Biochemist: The target is a DUF4279 domain-containing protein from Neisseriaceae: METTNLNECHLYFALTGNGFDPDKISTTLSTKATKIVREGSRIPGKIPVCSSWKYGTPLLRNGDVFRLGEIAEELIIPLLPLQEKITELIKIHNLSAIFMVVLTISTDEQDSTPALCFSPAVIEFCHSVGASIELDLYRS

The starting binder is a nanobody, numbered sequentially along its chain: EVQLVESGGGLVQAGGSLGLSCSASGLDISYYSMGWYRQAPGKQREFVARIAPLGRTDYADTVKGRFTISRDNAKNTVYLQMNSLKPEDTAVYYCSSDSLLLKNYWGQGTLVTVSS

Predicted structure:
Amino acid sequence: METTNLNECHLYFALTGNGFDPDKISTTLSTKATKIVREGSRIPGKIPVCSSWKYGTPLLRNGDVFRLGEIAEELIIPLLPLQEKITELIKIHNLSAIFMVVLTISTDEQDSTPALCFSPAVIEFCHSVGASIELDLYRS
Amino acid sequence: EVQLVESGGGLVQAGGSLGLSCSASGLDISYYSMGWYRQAPGKQREFVARIAPLGRTDYADTVKGRFTISRDNAKNTVYLQMNSLKPEDTAVYYCSSDSLLLKNYWGQGTLVTVSS
């Protein structure tokens, strides 16, 4: 059992912006968000600065983190048929689309470092909806 | 009730080839990473190959270059083409769904015997 040096990740697709109702995204896409963030919900007028509708994985650990490319494919499968609706929502509500990888890597010298590799299909989905691919990288 | 049914196992000479298939029912494989594992007598089950929903593949080092995994989502079937077979490839081969996000299932296995 290791709790101090471990690989972890979660991935999510997010639509972010101001002055929109994230629940409307869920209704329009017939898809439940895995997390909704509402602007000003922690500190009114300050934090968070945007609302977000997020569709993501649970937290994945250890050996599963080495399958990041497969995780990315599995995540976008339900979103592929929604591509036109997502693009329309972005335009109507002036949203930004983000494909986020949150990755914590082990600092144990005996642990391998996970590779990051996205298939052409994942890249094409992100391009088609205008999503940036972003990485938040941490050391454990 | 989900069922994964392997077929194509049998006896083959070293250096030969054999194709396995895995037919799924009750499960739409288009949503799943699908995999092959094997277990030789007295050994732990080991990873052989995996194919993601959009075609990304991964292989155990011991089979790279010799084995090819593929999928036909329209037939709800996964394949394992095994070339240049060696006696150490002798095992029961299991098909599985291998998703990190969804519930997974196993087949009952098909025996492959490679004689020297």

Structural biologist: Every structure and effect here comes from comparing computed models of the complex, not from measurement.

Biochemist: Take S33R/P53Y/L54I in the binder. S33 grazes target R67, E70 and E74, P53 rests on target I77, and L54 lies against target E73 and I77. Does this mutant change binding?

Structural biologist: It seems to: predicted binding weakens, so the starting design remains the parent sequence. The mutant cannot be placed reliably on the target. Larger side chains at 33 and 53 may crowd the interface, but no single replacement can be blamed.

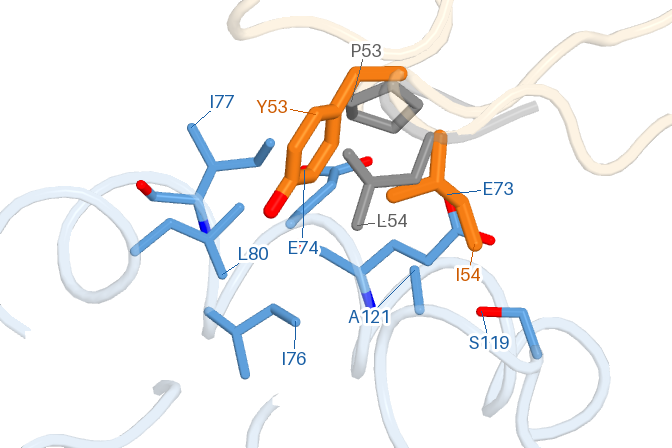
Binder L54I and P53Y, laid onto the parent's pose near target E73, E74 and I77, with old side chains gray, new ones orange and target residues blue. Throughout, dashed lines are the polar contacts of just the one model drawn; only those that persist from model to model count as bonds in the text.

Biochemist: In S30G/Y31I/L100V, the old S30 brushes target I77 and Y31 leans on it. L100 contacts target D64, R67 and I71, with a backbone hydrogen bond to E74. Where does this mutant land relative to the parent sequence?

Structural biologist: Above it in the predictions, so all three replacements carry forward. G30 and I31 meet target I77 much as before. V100 keeps the backbone bond and sits against target L60, R67 and I71. Compact aliphatic side chains may fit these nonpolar spots better, though the contributions cannot be separated.

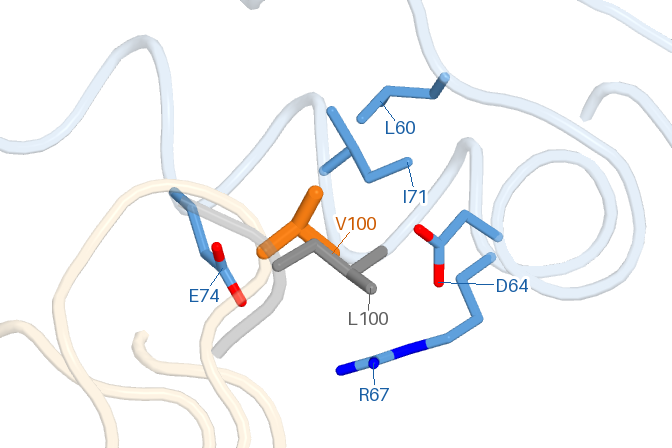
Binder L100V among target L60, D64, R67, I71 and E74.

Biochemist: Binder R56 lies against target G69. Your verdict on R56M: tighter, looser or the same?

Structural biologist: Much tighter, as modelled, and this becomes the parent sequence. M56 spreads across target G69, E70, C117, F118 and S119, and its backbone hydrogen-bonds to E73. Binder A52 also gains contact with target E73. Flexible, uncharged methionine probably settles into a patch where arginine's charge would be costly to bury.

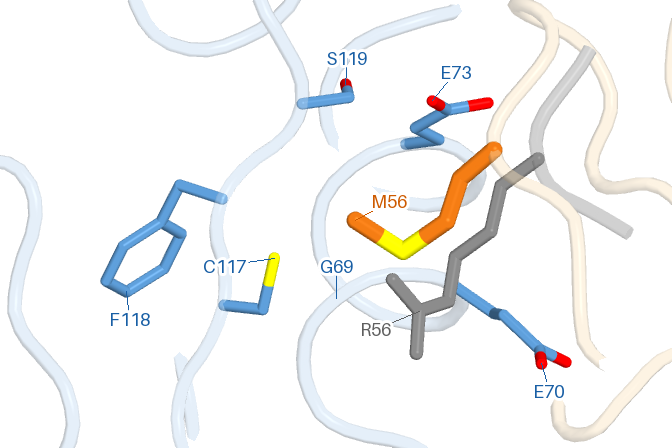
Binder R56M beside target G69, E70, E73, C117, F118 and S119.

Biochemist: Binder S33 now hydrogen-bonds to target E74. Does S33Y hold on as well as before?

Structural biologist: No, its predicted hold is far weaker, so serine stays. Y33 contacts target E70 and E74 and hydrogen-bonds to E73. However, binder A52 comes away from target E70 and E73, and binder R50 from target R67. The ring seems to wedge its neighbors off the surface.

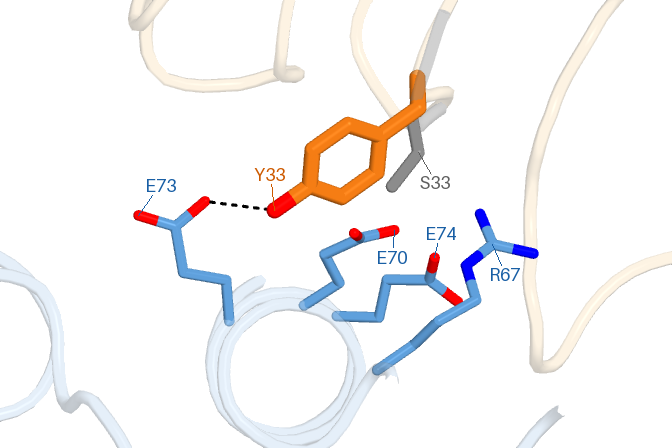
Binder S33Y with target R67, E70, E73 and E74.

Biochemist: Binder S99 only skims target R67 and E74. Tell me whether S99H affects binding.

Structural biologist: It appears to: computed binding weakens, and the parent sequence stands. H99 presses on target E74 and binder L101 reaches target P58. But binder D98 loses its backbone hydrogen bond to target R67, and binder V100 loses target D64 and R67. The extra bulk probably displaces this stretch of CDR3.

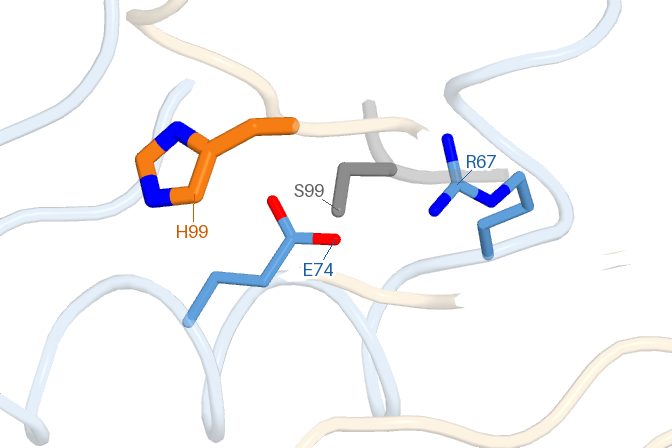
Binder S99H near target R67 and E74.

Biochemist: Consider R50H/G55T/D58R. R50 forms a salt bridge with target E70 while touching the similarly charged R67. G55's backbone hydrogen-bonds to target E73, and D58 sits near another acid, target E70. Where does the mutant rank?

Structural biologist: Far below the parent sequence in the predictions, so it is dropped. H50 hydrogen-bonds to target E70, T55 adds a bond to target E73, and R58 pairs with target E70 but lies near R67. Meanwhile, target R67 loses its salt bridge with binder D98 and its contact with binder V100, and binder L101 loses its backbone bond to target E74. Those CDR3 losses may outweigh the gains.

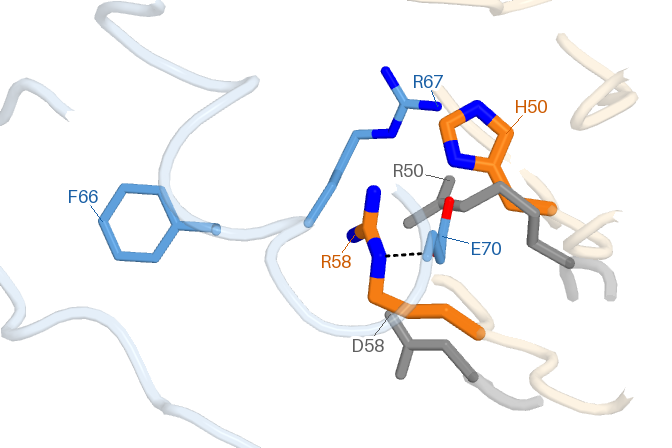
Binder R50H and D58R with target F66, R67 and E70.

Biochemist: Binder K103 makes no lasting contact with the target. Is K103P tighter, looser or the same?

Structural biologist: Tighter, by prediction, and it joins the parent sequence. P103 has no consistent target contact either, but binder L101 now rests on target L75. Proline may steady CDR3 in a useful shape, although the contacts alone don't establish that.

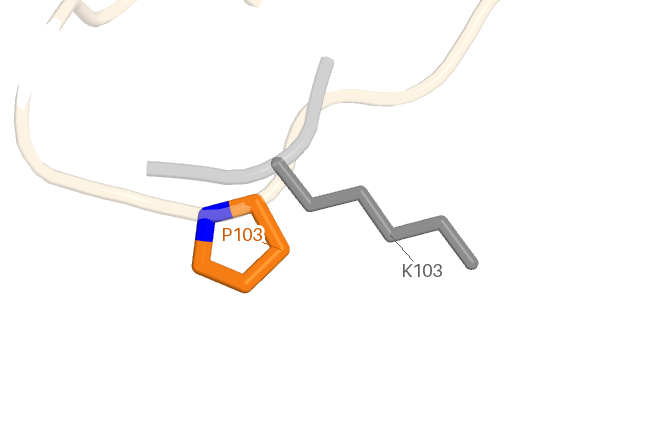
Binder K103P, with no target residue close enough to draw.

Biochemist: Binder P53 sits against target E74 and I77. Does P53R grip the target as well?

Structural biologist: No, the modelled grip is much weaker, so proline stays. R53 forms a salt bridge with target E73, but binder R50 loses its own with target E70. Binder S33 switches from target E74 to E70, and binder I31 leaves target I77. Accommodating the long arginine apparently disturbs the contacts around it.

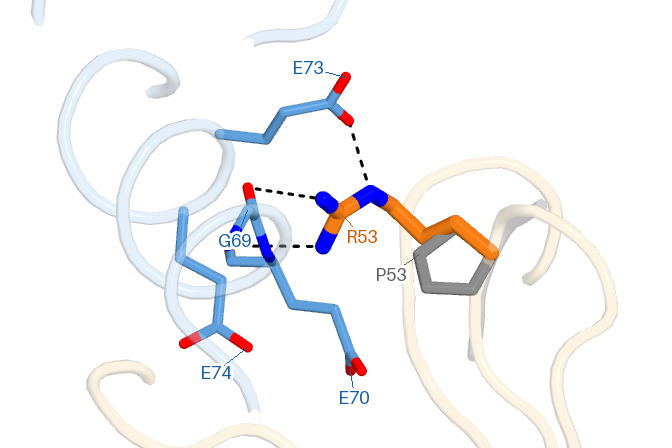
Binder P53R near target G69, E70, E73 and E74, with the parent laid onto the mutant's pose.

Biochemist: Now L54Y/M56Q/S99Y. L54 nestles among target E73, I76, I77, L80 and A121, and M56 covers target G69, E70, C117 and S119. Both backbones bond to target E73, while S99 brushes target R67 and E74. Is binding affected?

Structural biologist: It seems so: predicted binding weakens greatly, and none of these is kept. The binder shifts, with Y54 hydrogen-bonding to target E73 and touching S119, Y99 meeting target E74, and Q56 finding no stable partner. Binder I31 loses target I77, and binder R50's salt bridge breaks. Lost nonpolar packing at 54 and 56 is a plausible cause, but bulk at 99 may contribute.

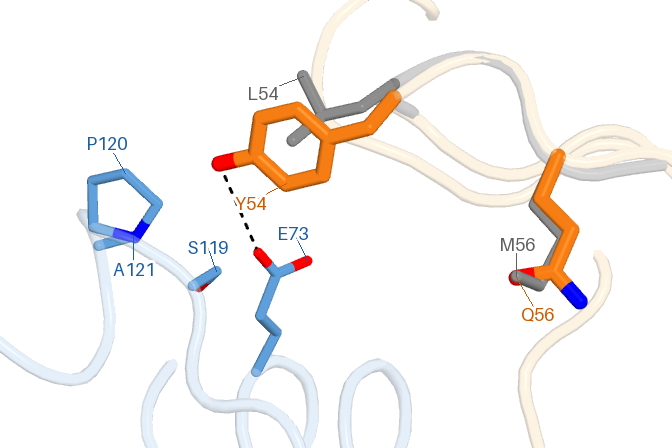
Binder L54Y and M56Q near target E73, S119, P120 and A121, with the parent laid onto the mutant's pose.

Biochemist: In P53L/M56R/D98E, the old P53 touches target E74 and I77, and M56 fills the patch by target G69 and C117. D98 holds target R67 through a salt bridge and a backbone hydrogen bond. Where does this one fall?

Structural biologist: Far below the parent sequence, as computed, so nothing changes. No dependable bound arrangement emerges. Restoring arginine at 56 undoes an earlier large gain and probably hurts, but the other replacements' effects are unresolved.

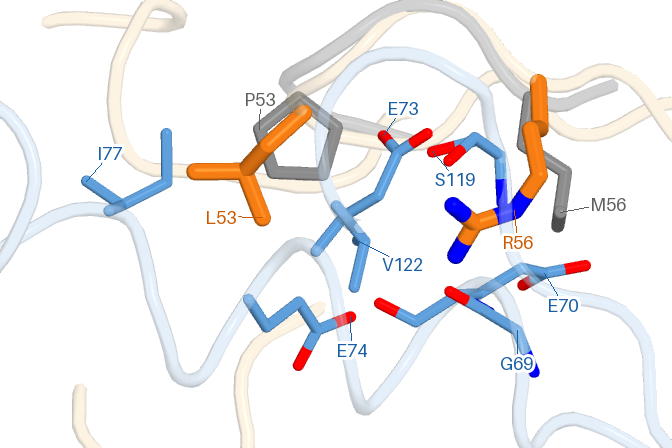
Binder M56R and P53L, laid onto the parent's pose near target G69, E70, E73, E74 and I77.

Biochemist: What about L54H alone, where leucine meets target E73, I76, I77, L80 and A121: tighter, looser or the same?

Structural biologist: Far looser in the prediction, so leucine stays. The placement is too uncertain to read new contacts. Polar, flat histidine is likely a poor match for this largely hydrophobic patch.

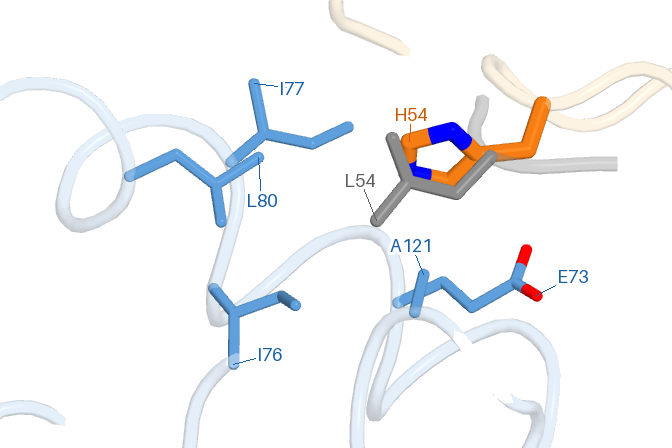
Binder L54H with target E73, I76, I77, L80 and A121.

Biochemist: Binder V100 tucks against target L60, D64, R67 and I71, its backbone bonded to E74. Does V100N hold on equally well?

Structural biologist: No, it is expected to hold far less well, and is set aside. N100 retains target R67, I71 and the backbone bond, and adds hydrogen bonds to R67 and E74. Yet it loses target L60 and D64, and binder L101 slips off target L75. The polar bonds probably cannot repay the lost packing and the cost of stripping water from the amide.

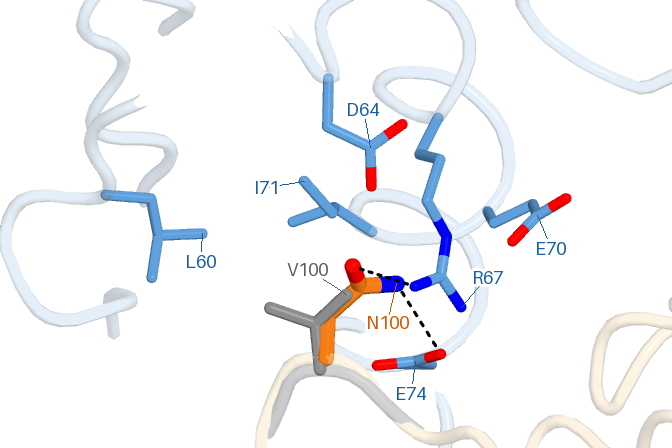
Binder V100N among target L60, D64, R67, I71 and E74.

Biochemist: V100Y replaces that same valine beside target L60, D64, R67 and I71. Tell me whether it alters binding.

Structural biologist: It seems to: modelled binding falls sharply, so valine remains. Y100 contacts target F66, R67 and I71 and hydrogen-bonds to R67's backbone. Binder D98 loses both its links to target R67, and binder L101 again leaves target L75. The ring looks too large for this site.

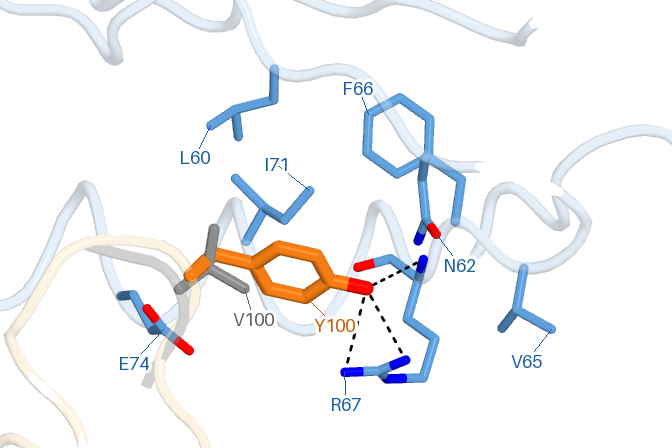
Binder V100Y among target L60, F66, R67, I71 and E74.

Biochemist: For M56R/D98E/L101T, the old M56 spans target G69, E70, C117 and S119, and D98 pairs with target R67. L101 touches target T57, E74 and L75, with a backbone bond to E74. Where does the mutant stand?

Structural biologist: Its prediction is far below the parent sequence, which is retained. There is no trustworthy complex to inspect. Arginine at 56 is again suspect, while a longer acid at 98 or a smaller, more polar residue at 101 could add to the damage.

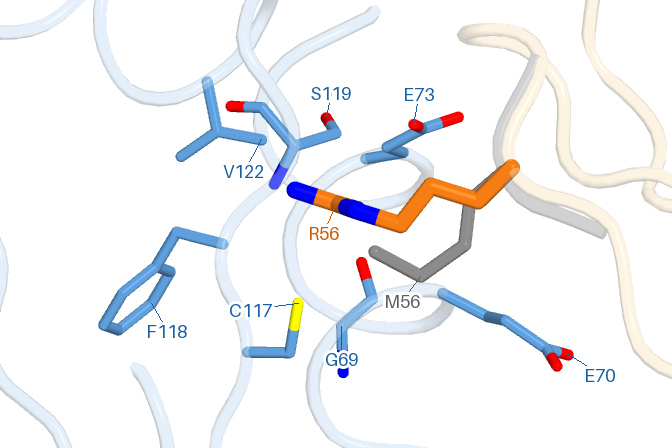
Binder M56R, laid onto the parent's pose near target G69, E70, E73, C117, F118 and S119.

Biochemist: Binder I31 leans on target I77. What is the verdict on I31V?

Structural biologist: About the same predicted binding, so isoleucine stays. V31 still reaches target I77, suggesting that the extra carbon matters little.

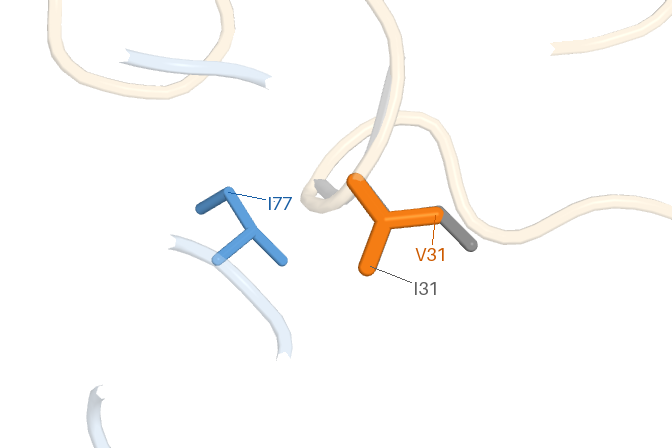
Binder I31V beside target I77.

Biochemist: Which design comes out best overall?

Structural biologist: S30G/Y31I/R56M/L100V/K103P, which has a confidently modelled interface and is predicted to bind far better than the start: EVQLVESGGGLVQAGGSLGLSCSASGLDIGIYSMGWYRQAPGKQREFVARIAPLGMTDYADTVKGRFTISRDNAKNTVYLQMNSLKPEDTAVYYCSSDSVLLPNYWGQGTLVTVSS

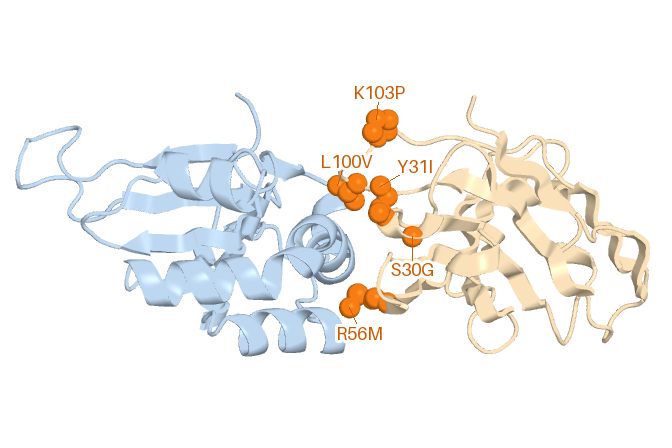
The final complex, with the target pale blue, the binder pale orange and side chains that differ from the start as orange spheres.

Biochemist: So what does this target want from a binder?

Structural biologist: The predictions favor well-fitted nonpolar side chains around the target helix bearing E70, E73 and E74. In the binder, that means leucine at 54 against target I76, I77 and L80, methionine at 56 toward target C117 and S119, and compact valine at 100 by target L60 and I71. Binder L101 covers target L75, perhaps helped by proline at 103, and either isoleucine or valine serves at 31.

They also favor preserving the polar network: binder D98 with target R67, binder R50 with target E70, binder S33 with target E74, and backbone bonds to target E73 and E74. They disfavor bulky replacements at binder 33, 53, 99 and 100, histidine at 54, asparagine at 100 and arginine at 56. Even on this acidic surface, a new salt bridge or hydrogen bond is not predicted to help when existing contacts are lost along the way.